A minibinder against a Halobacillus GNAT-family acetyltransferase

The starting design was a 90-residue minibinder that laid its first strand along a strand of its target, a GNAT-family acetyltransferase from Halobacillus, or possibly one domain of that protein. All the structures and binding effects here came from prediction, and none from a laboratory test.

Target sequence: MEIRSYSPEDIENIHSVIQRSVRAACAYYKADQIDAWASALDDKQMLHNRLAKSDVKIAVSNGGRTLGVASLLNDGVLDLFYVEPDCQRKEVGSRLLLEIEKSALTNRINFLETEASVIAFSFFKGKGFKQIRSQHKLVQEISLNYPHLLADAP

Starting design: MRLRKPISEDGPVRHFSHPDYDLDVWLSDGKLVAEVWTNEDEDGEFLLRIVLRRDGDDVKVTLAEAVDPAAATPEYLLSVADTVVRLWNQ

Here is the predicted structure of the unmutated complex.
């Protein structure tokens, strides 16, 4: 198994991986939820445009089969993360995430953030992700006299 | 479910228990990033994230994210920043 960068020729295989992965979630989601999710990722032109904005890695077997895809936005959002539903899923996901983390370091991104399905939740938790239930982004700076505080600290 | 993981450029994320909260502290782009969480084992709640950077002999503290921004007063942020630096230097 090899992790490599996406190229446009991969779009058909990536689309298939995403569709199979979404459809495999039927034990955890109602049919209309699965249909909506799959439909949102079904347009290959939209999918291509979305991947073109991202740092994209794909996992490929020794036989040339696409096993998974991961895409990272420049703000730290892990936008797409899909792996073929099979017994080797954790190894593929782990390898993809490792390459994404390397890319994040290179780009000086200080955290990764993702919207995880119920299926992917335990995988990400096992990789050190924590759930965030609400968020208010603030860009407000307070200047403190920190050397004085350090001098008084034990 | 929205999930987040620190990306530390130098060593692992450091975890500290404080009587009032738990802290995750790591280094990114030459700055300390600290997240404050409630004191709960696996069900802790995110409270806020600050970024500390050196500016000469001073440290500038940025409130980057908070569940309740109104509760993150300058006095509270000073208290958290002091705790972060003391624990980081252990």

The target residues we will meet are all numbered above 100, and the binder's below. The binder's first strand made backbone hydrogen bonds with target Leu112, Thr114 and Ala116 on one side, and Lys130 and Ile132 on the other. Its sixth strand ran beside the target's stretch from Gln140 to Tyr146. A script chose the mutations, and each variant was built on and compared with the reference, meaning the best design up to that point.

1. We began with Glu9Pro and Leu78Phe. Glu9, in a loop, had grazed target Leu105, and Leu78, in the helix, had grazed Leu144. Predicted binding after these mutations was far better than that of the starting design, so this variant became the reference. Pro9 packed against Leu105, and Pro6 and Trp26 settled onto target Phe111, while Phe78 found no lasting contact. Proline may have stiffened the loop beside a hydrophobic patch, but neither mutation was tested alone.

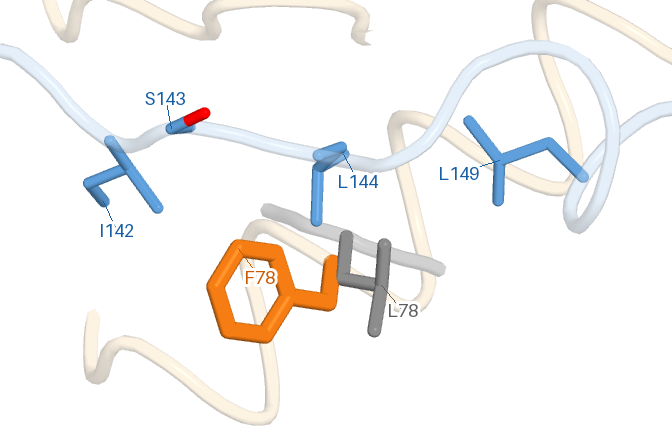
Leu78Phe is shown near target Ile142, Ser143, Leu144 and Leu149, with the old side chain gray, the new one orange and target residues blue. In every panel, a dashed line is a polar contact in that particular model; the text goes by what most predictions agree on, which may be fewer bonds.

2. Val59Ala shortened a sixth-strand residue that had rested against target Tyr146 and Leu149. Predicted affinity stood far below that of the reference. Ala59 kept no stable contact, and Pro6 and Trp26 came away from Phe111. A methyl group was probably too small to reach that hydrophobic surface.

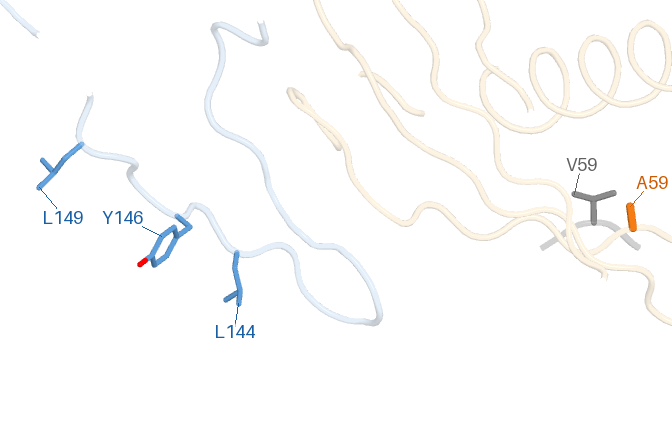
Val59Ala is shown with target Leu144, Tyr146 and Leu149.

3. The next variant combined Asp29Gln with Val59Glu. Asp29, in a loop, had formed a salt bridge with target Arg108, and Val59 had leaned on Tyr146 and Leu149. With both mutations, the complex was predicted to be much less stable. Gln29 only brushed Arg108, while Glu59 hydrogen-bonded to the backbone of Tyr146, Leu149 and Leu150 and lay against both leucines. The lost salt bridge or the charge among greasy side chains could have been responsible.

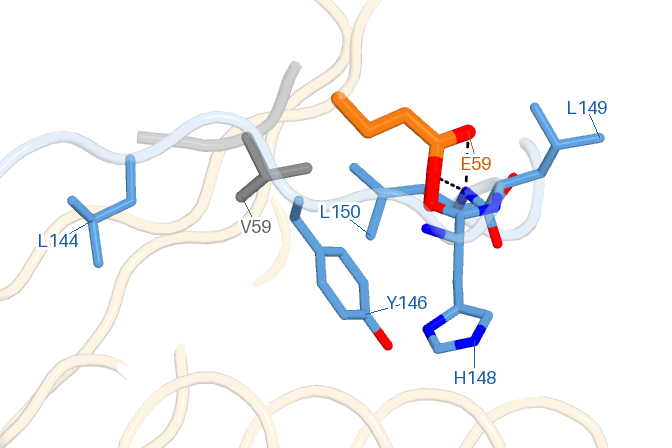
Val59Glu is shown with target Leu144, Tyr146, His148, Leu149 and Leu150.

4. Leu63Tyr changed a sixth-strand residue whose backbone had paired with that of target Gln140. This variant was predicted to bind much less strongly than the reference. Tyr63 packed against Val139, and the backbone hydrogen bond was gone. Making room for the ring may have pulled the strands out of alignment.

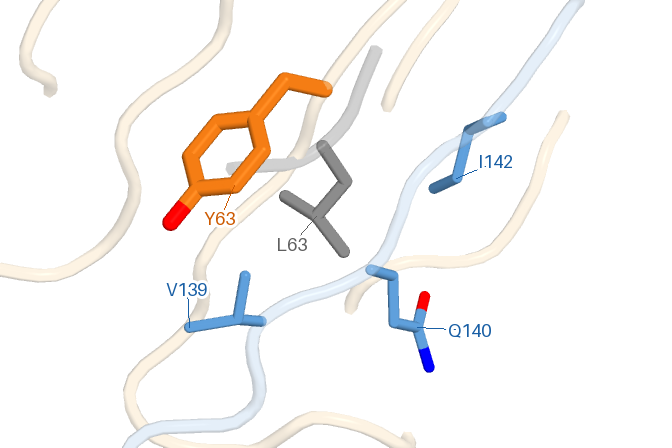
Leu63Tyr is shown with target Val139, Gln140 and Ile142, the old binder laid onto the new pose.

5. Then came Arg2Asn with Phe46Trp. Arg2, in the first strand, had met target Ile132 through both packing and a backbone hydrogen bond, whereas Phe46, in a loop, had no regular partner. When we put these in, predicted affinity fell sharply. Asn2 kept only the backbone bond, and Trp46 now lay on Ile132. Asparagine may have been too short to replace arginine, though the tryptophan could also have been at fault.

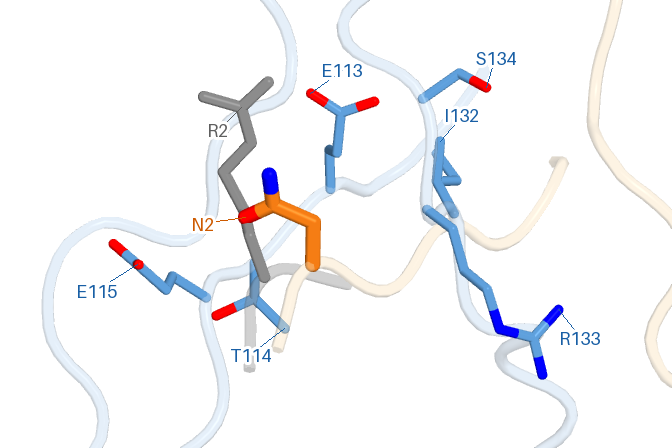
Arg2Asn is shown with target Glu113, Thr114, Glu115, Ile132, Arg133 and Ser134.

6. Trp26Met replaced a third-strand ring that had packed against target Phe111. After this mutation, predicted affinity was lower. Met26 merely skimmed Asn110, and Pro6 lost its hold on Phe111 too. The broad, rigid indole probably supported that cluster in a way a flexible methionine could not.

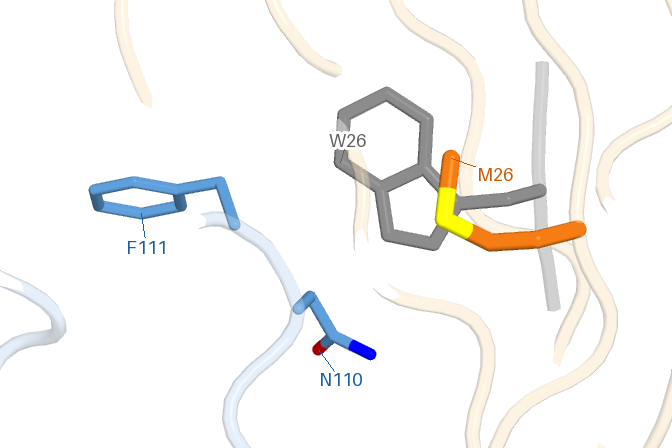
Trp26Met is shown with target Asn110 and Phe111.

7. Glu35Asp was paired with Glu45Lys. Glu35, in the fourth strand, had lightly touched target Phe111, and Glu45, in a loop, had formed a salt bridge with Arg133. Predicted binding was far worse than that of the reference. The binder could not be placed reliably, so there were no new contacts to read. Lysine facing arginine might have been repelled, but this pair could not tell us which mutation mattered.

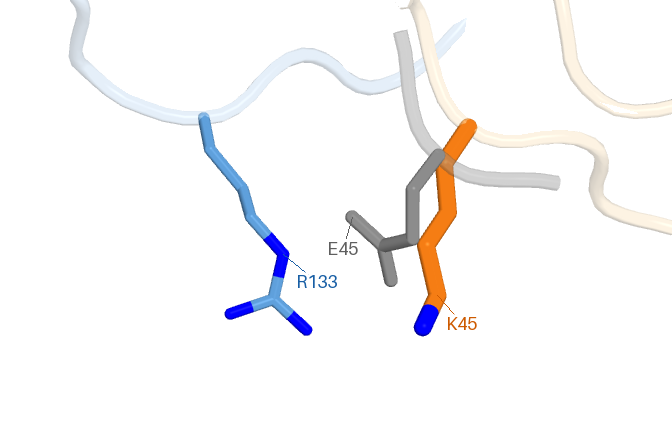
Glu45Lys is shown with target Arg133.

8. Ile7Asn altered the loop just after the first strand, where isoleucine had nestled among target Ala104, Leu105, Ile109, Asn110, Phe111 and Leu112. Modelled affinity stood far below that of the reference. Asn7 kept the backbone bond to Asn110 and added a hydrogen bond to the backbone of Ile109, but it packed only against Leu105 and Asn110. A polar amide was apparently a poor exchange for filling a largely hydrophobic pocket.

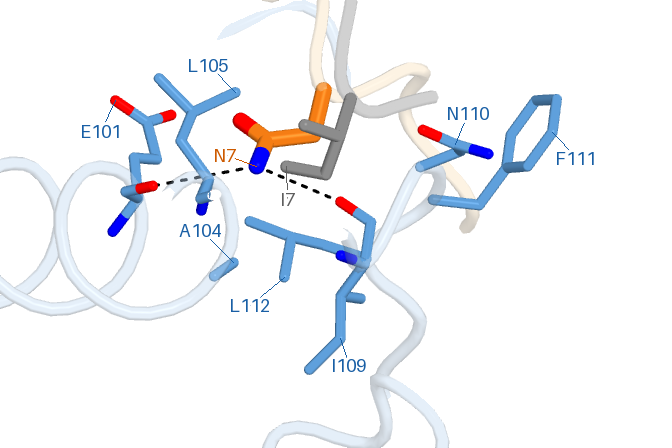
Ile7Asn is shown with target Glu101, Ala104, Leu105, Ile109, Asn110, Phe111 and Leu112.

9. Val61Ile enlarged a sixth-strand residue that had sat just within reach of target Ile142, Ser143 and Leu144. With isoleucine there, the complex was expected to be much less stable. Ile61 packed against Leu144 and Tyr146, yet Pro6 and Trp26 both left Phe111. The extra carbon may have shifted the whole binder, buying local contact at a cost elsewhere.

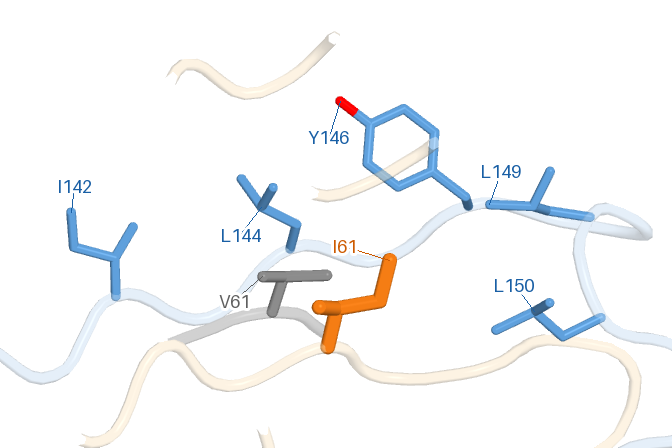
Val61Ile is shown with target Ile142, Leu144, Tyr146, Leu149 and Leu150.

10. Glu35Asp returned by itself, shortening the side chain that had grazed target Phe111. The variant was predicted to bind far less strongly than the reference. Asp35 made no lasting contact, and the packing of Pro6 and Trp26 on Phe111 disappeared. Aspartate suits strands poorly and may have unsettled the sheet. Since this mutation was damaging alone, the seventh variant's result could not be pinned on Glu45Lys.

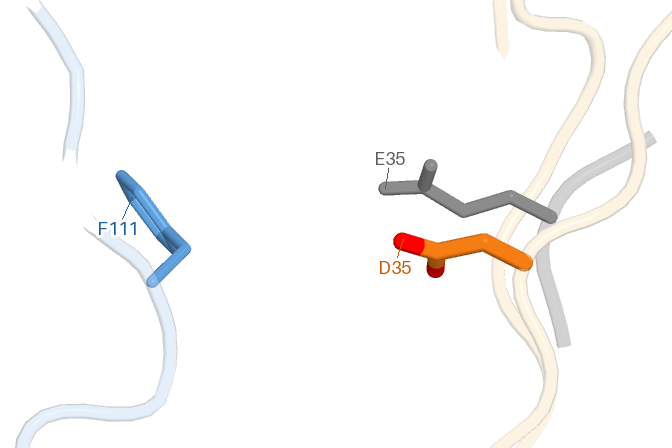
Glu35Asp is shown with target Phe111.

11. Asp58Thr changed a sixth-strand residue that had rested against target Asn145. When we put threonine there, predicted affinity rose, and this variant became the reference, carrying Pro9 and Phe78 with it. Thr58 still packed against Asn145. Farther away, Arg2 gained a hydrogen bond to Gln135, and Trp37 and Phe46 closed onto Ile132. Threonine is branched near the backbone and favors strands, so it may have steadied the sheet.

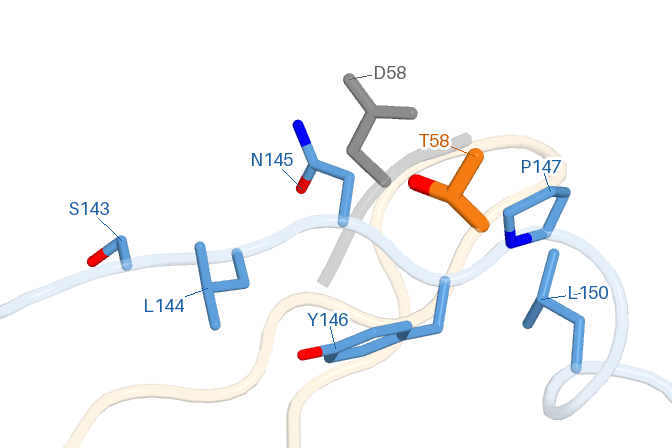
Asp58Thr is shown with target Ser143, Leu144, Asn145, Tyr146, Pro147 and Leu150.

12. Ser28Glu added a charge at a third-strand position that had no consistent contact with the target. After this mutation, computed affinity was lower. Glu28 just reached target Asn110, and nothing else changed appreciably, so the contacts did not explain the drop.

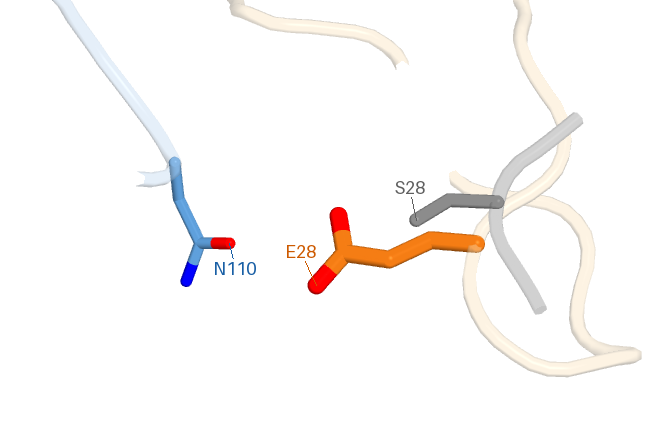
Ser28Glu is shown with target Asn110.

13. Leu47Thr changed a fifth-strand residue that had stayed clear of the target. Predicted binding was about on par with that of the reference, which we kept. Thr47 also stayed clear. Elsewhere some contacts were traded, with Phe46 moving from target Ile132 to His136 and Arg2 releasing Gln135. The gains and losses may have roughly cancelled.

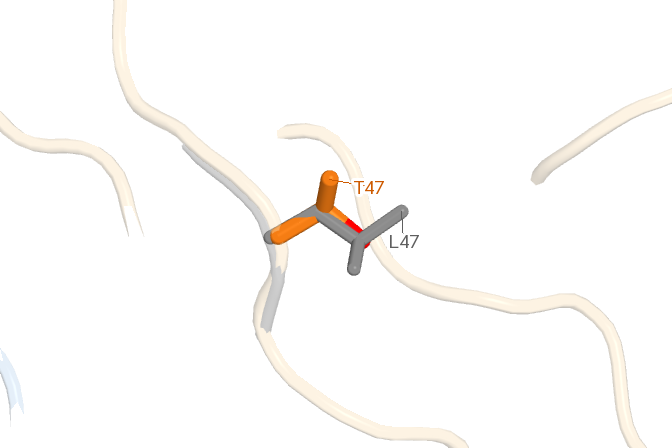
Leu47Thr is shown with no target residue close enough to be drawn.

14. Pro74Val replaced a proline in the helix that had no regular target partner. Predicted affinity stood below that of the reference. Val74 packed against target Ile142, as did Val61, so the contacts offered no explanation. Proline often suits the start of a helix, and losing it may have cost more than the packing returned.

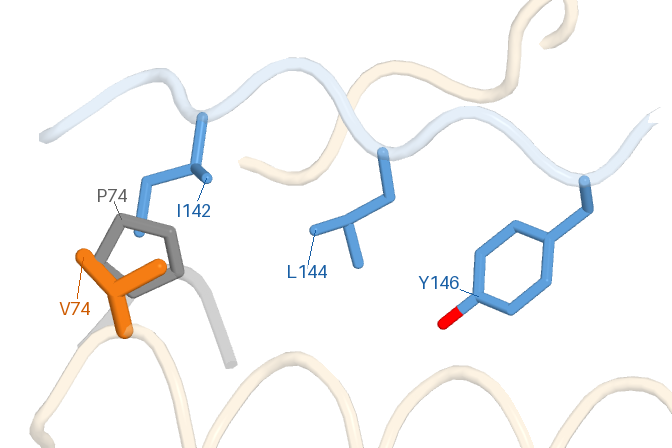
Pro74Val is shown with target Ile142, Leu144 and Tyr146.

15. Lys5Leu came with Lys60Arg. Lys5, in the first strand, had formed a salt bridge with target Glu101 and a hydrogen bond to the backbone of Lys127, while Lys60, in the sixth, had lain against Ser143. With both changed, the modelled complex was much less stable. Leu5 kept its backbone pairing with Leu112 and packed against Leu112, Gly128 and Phe129, but lost both polar side-chain links. Arg60 hardly reached Ser143. The missing amino group at position 5 was a plausible cause, though it was not isolated.

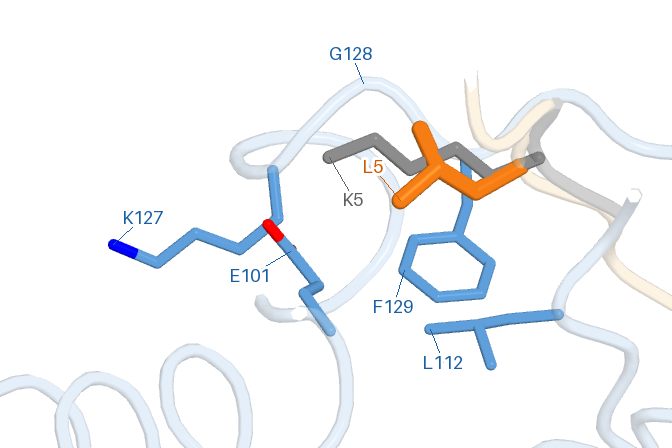
Lys5Leu is shown with target Glu101, Leu112, Lys127, Gly128 and Phe129.

16. Arg4Trp changed a first-strand residue that had packed against target Phe111, Glu113 and Ile132, formed a salt bridge with Glu113, and paired its backbone with Lys130. The variant was predicted to bind much less strongly than the reference, and no trustworthy arrangement of the complex emerged. Tryptophan could not supply the charge, and it was perhaps too wide for the space arginine had threaded.

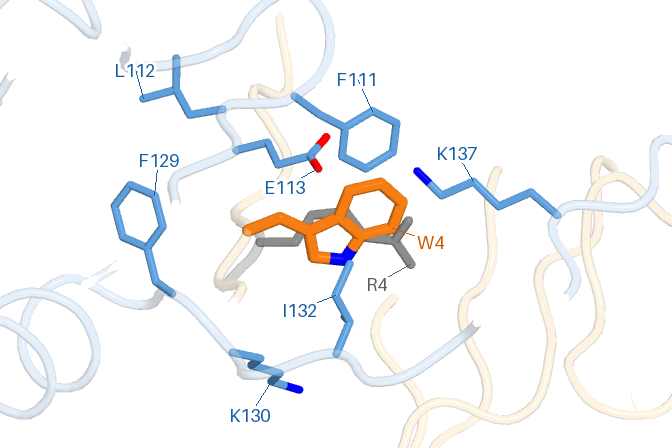
Arg4Trp is shown with target Phe111, Leu112, Glu113, Phe129, Lys130, Ile132 and Lys137.

17. Leu32Ile was combined with Leu77Phe. Leu32, in the fourth strand, had touched target Pro154, and Leu77, in the helix, had no firm contact. When we put these in, predicted affinity fell steeply. Ile32 packed against Leu150 instead, Phe77 reached Ile142 and Leu144, and Arg2 lost its bond to Gln135. The added contacts did not account for the result, although either new shape might have strained the binder's own packing.

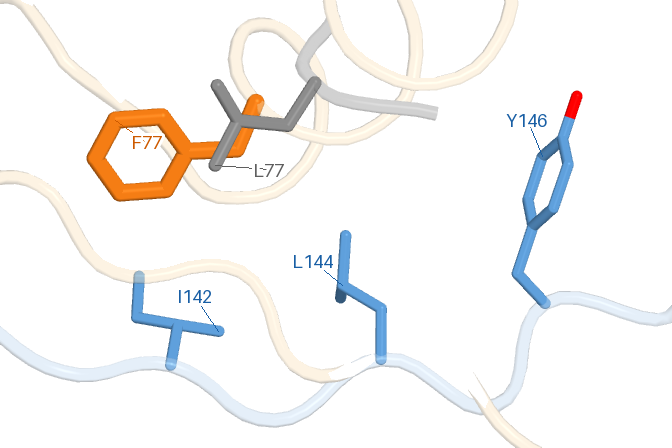
Leu77Phe is shown with target Ile142, Leu144 and Tyr146.

18. Asp24Thr came with Asp55Arg. Asp24, in the third strand, had formed a salt bridge with target Lys130, whereas Asp55, in the fifth, had no steady partner. After these mutations, predicted affinity was far lower. Neither new residue held a contact with the target. Losing the salt bridge was the most visible explanation, but the charge reversal at position 55 could also have contributed.

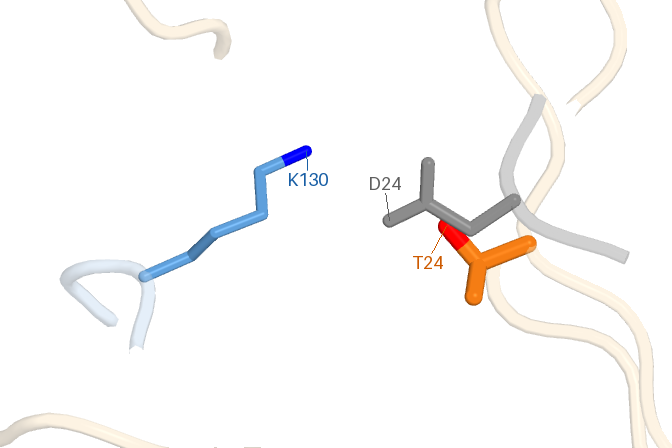
Asp24Thr is shown with target Lys130.

The best design overall was therefore the eleventh variant, carrying Glu9Pro, Asp58Thr and Leu78Phe. It was predicted to bind far better than the starting design, and its interface was modelled with confidence. In that model, Phe78 did reach target Tyr146.

Final design: MRLRKPISPDGPVRHFSHPDYDLDVWLSDGKLVAEVWTNEDEDGEFLLRIVLRRDGDTVKVTLAEAVDPAAATPEYLFSVADTVVRLWNQ

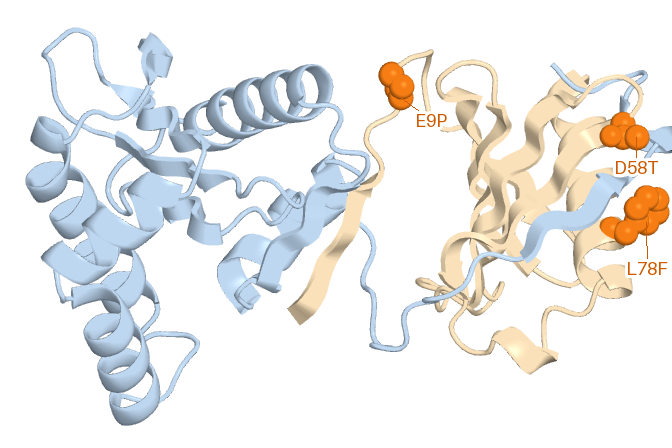
The whole final complex is shown with the target pale blue, the binder pale orange and the side chains that differ from the start as orange spheres.

So what did this target want? The predictions favored a first strand paired with the target's backbone on both sides. Arg4 supplied a long, positive side chain for target Glu113, and Ile7 a hydrophobic one for the pocket around Leu105 and Leu112. Met1 and Leu3 lay against target Phe121, but were never varied. The predictions also favored aromatic Trp26 on target Phe111 with Glu35 nearby and, along the sixth strand, threonine at 58, valine at 59 and 61, and leucine at 63.

The evidence was less direct for Pro9 and Phe78, and for the salt bridges from Arg2 to target Glu113, Lys5 to Glu101, Asp24 to Lys130 and Glu45 to Arg133, since those positions only changed alongside others. Keeping them was the choice the predictions supported.

What the predictions disfavored was a polar residue at 7, a bulky ring at 4 or 63, a smaller side chain at 26, 35 or 59, a larger one at 61, glutamate at 28 and valine in place of Pro74. New contacts often accompanied weaker predicted binding, so an added contact was never enough reason to keep a mutation.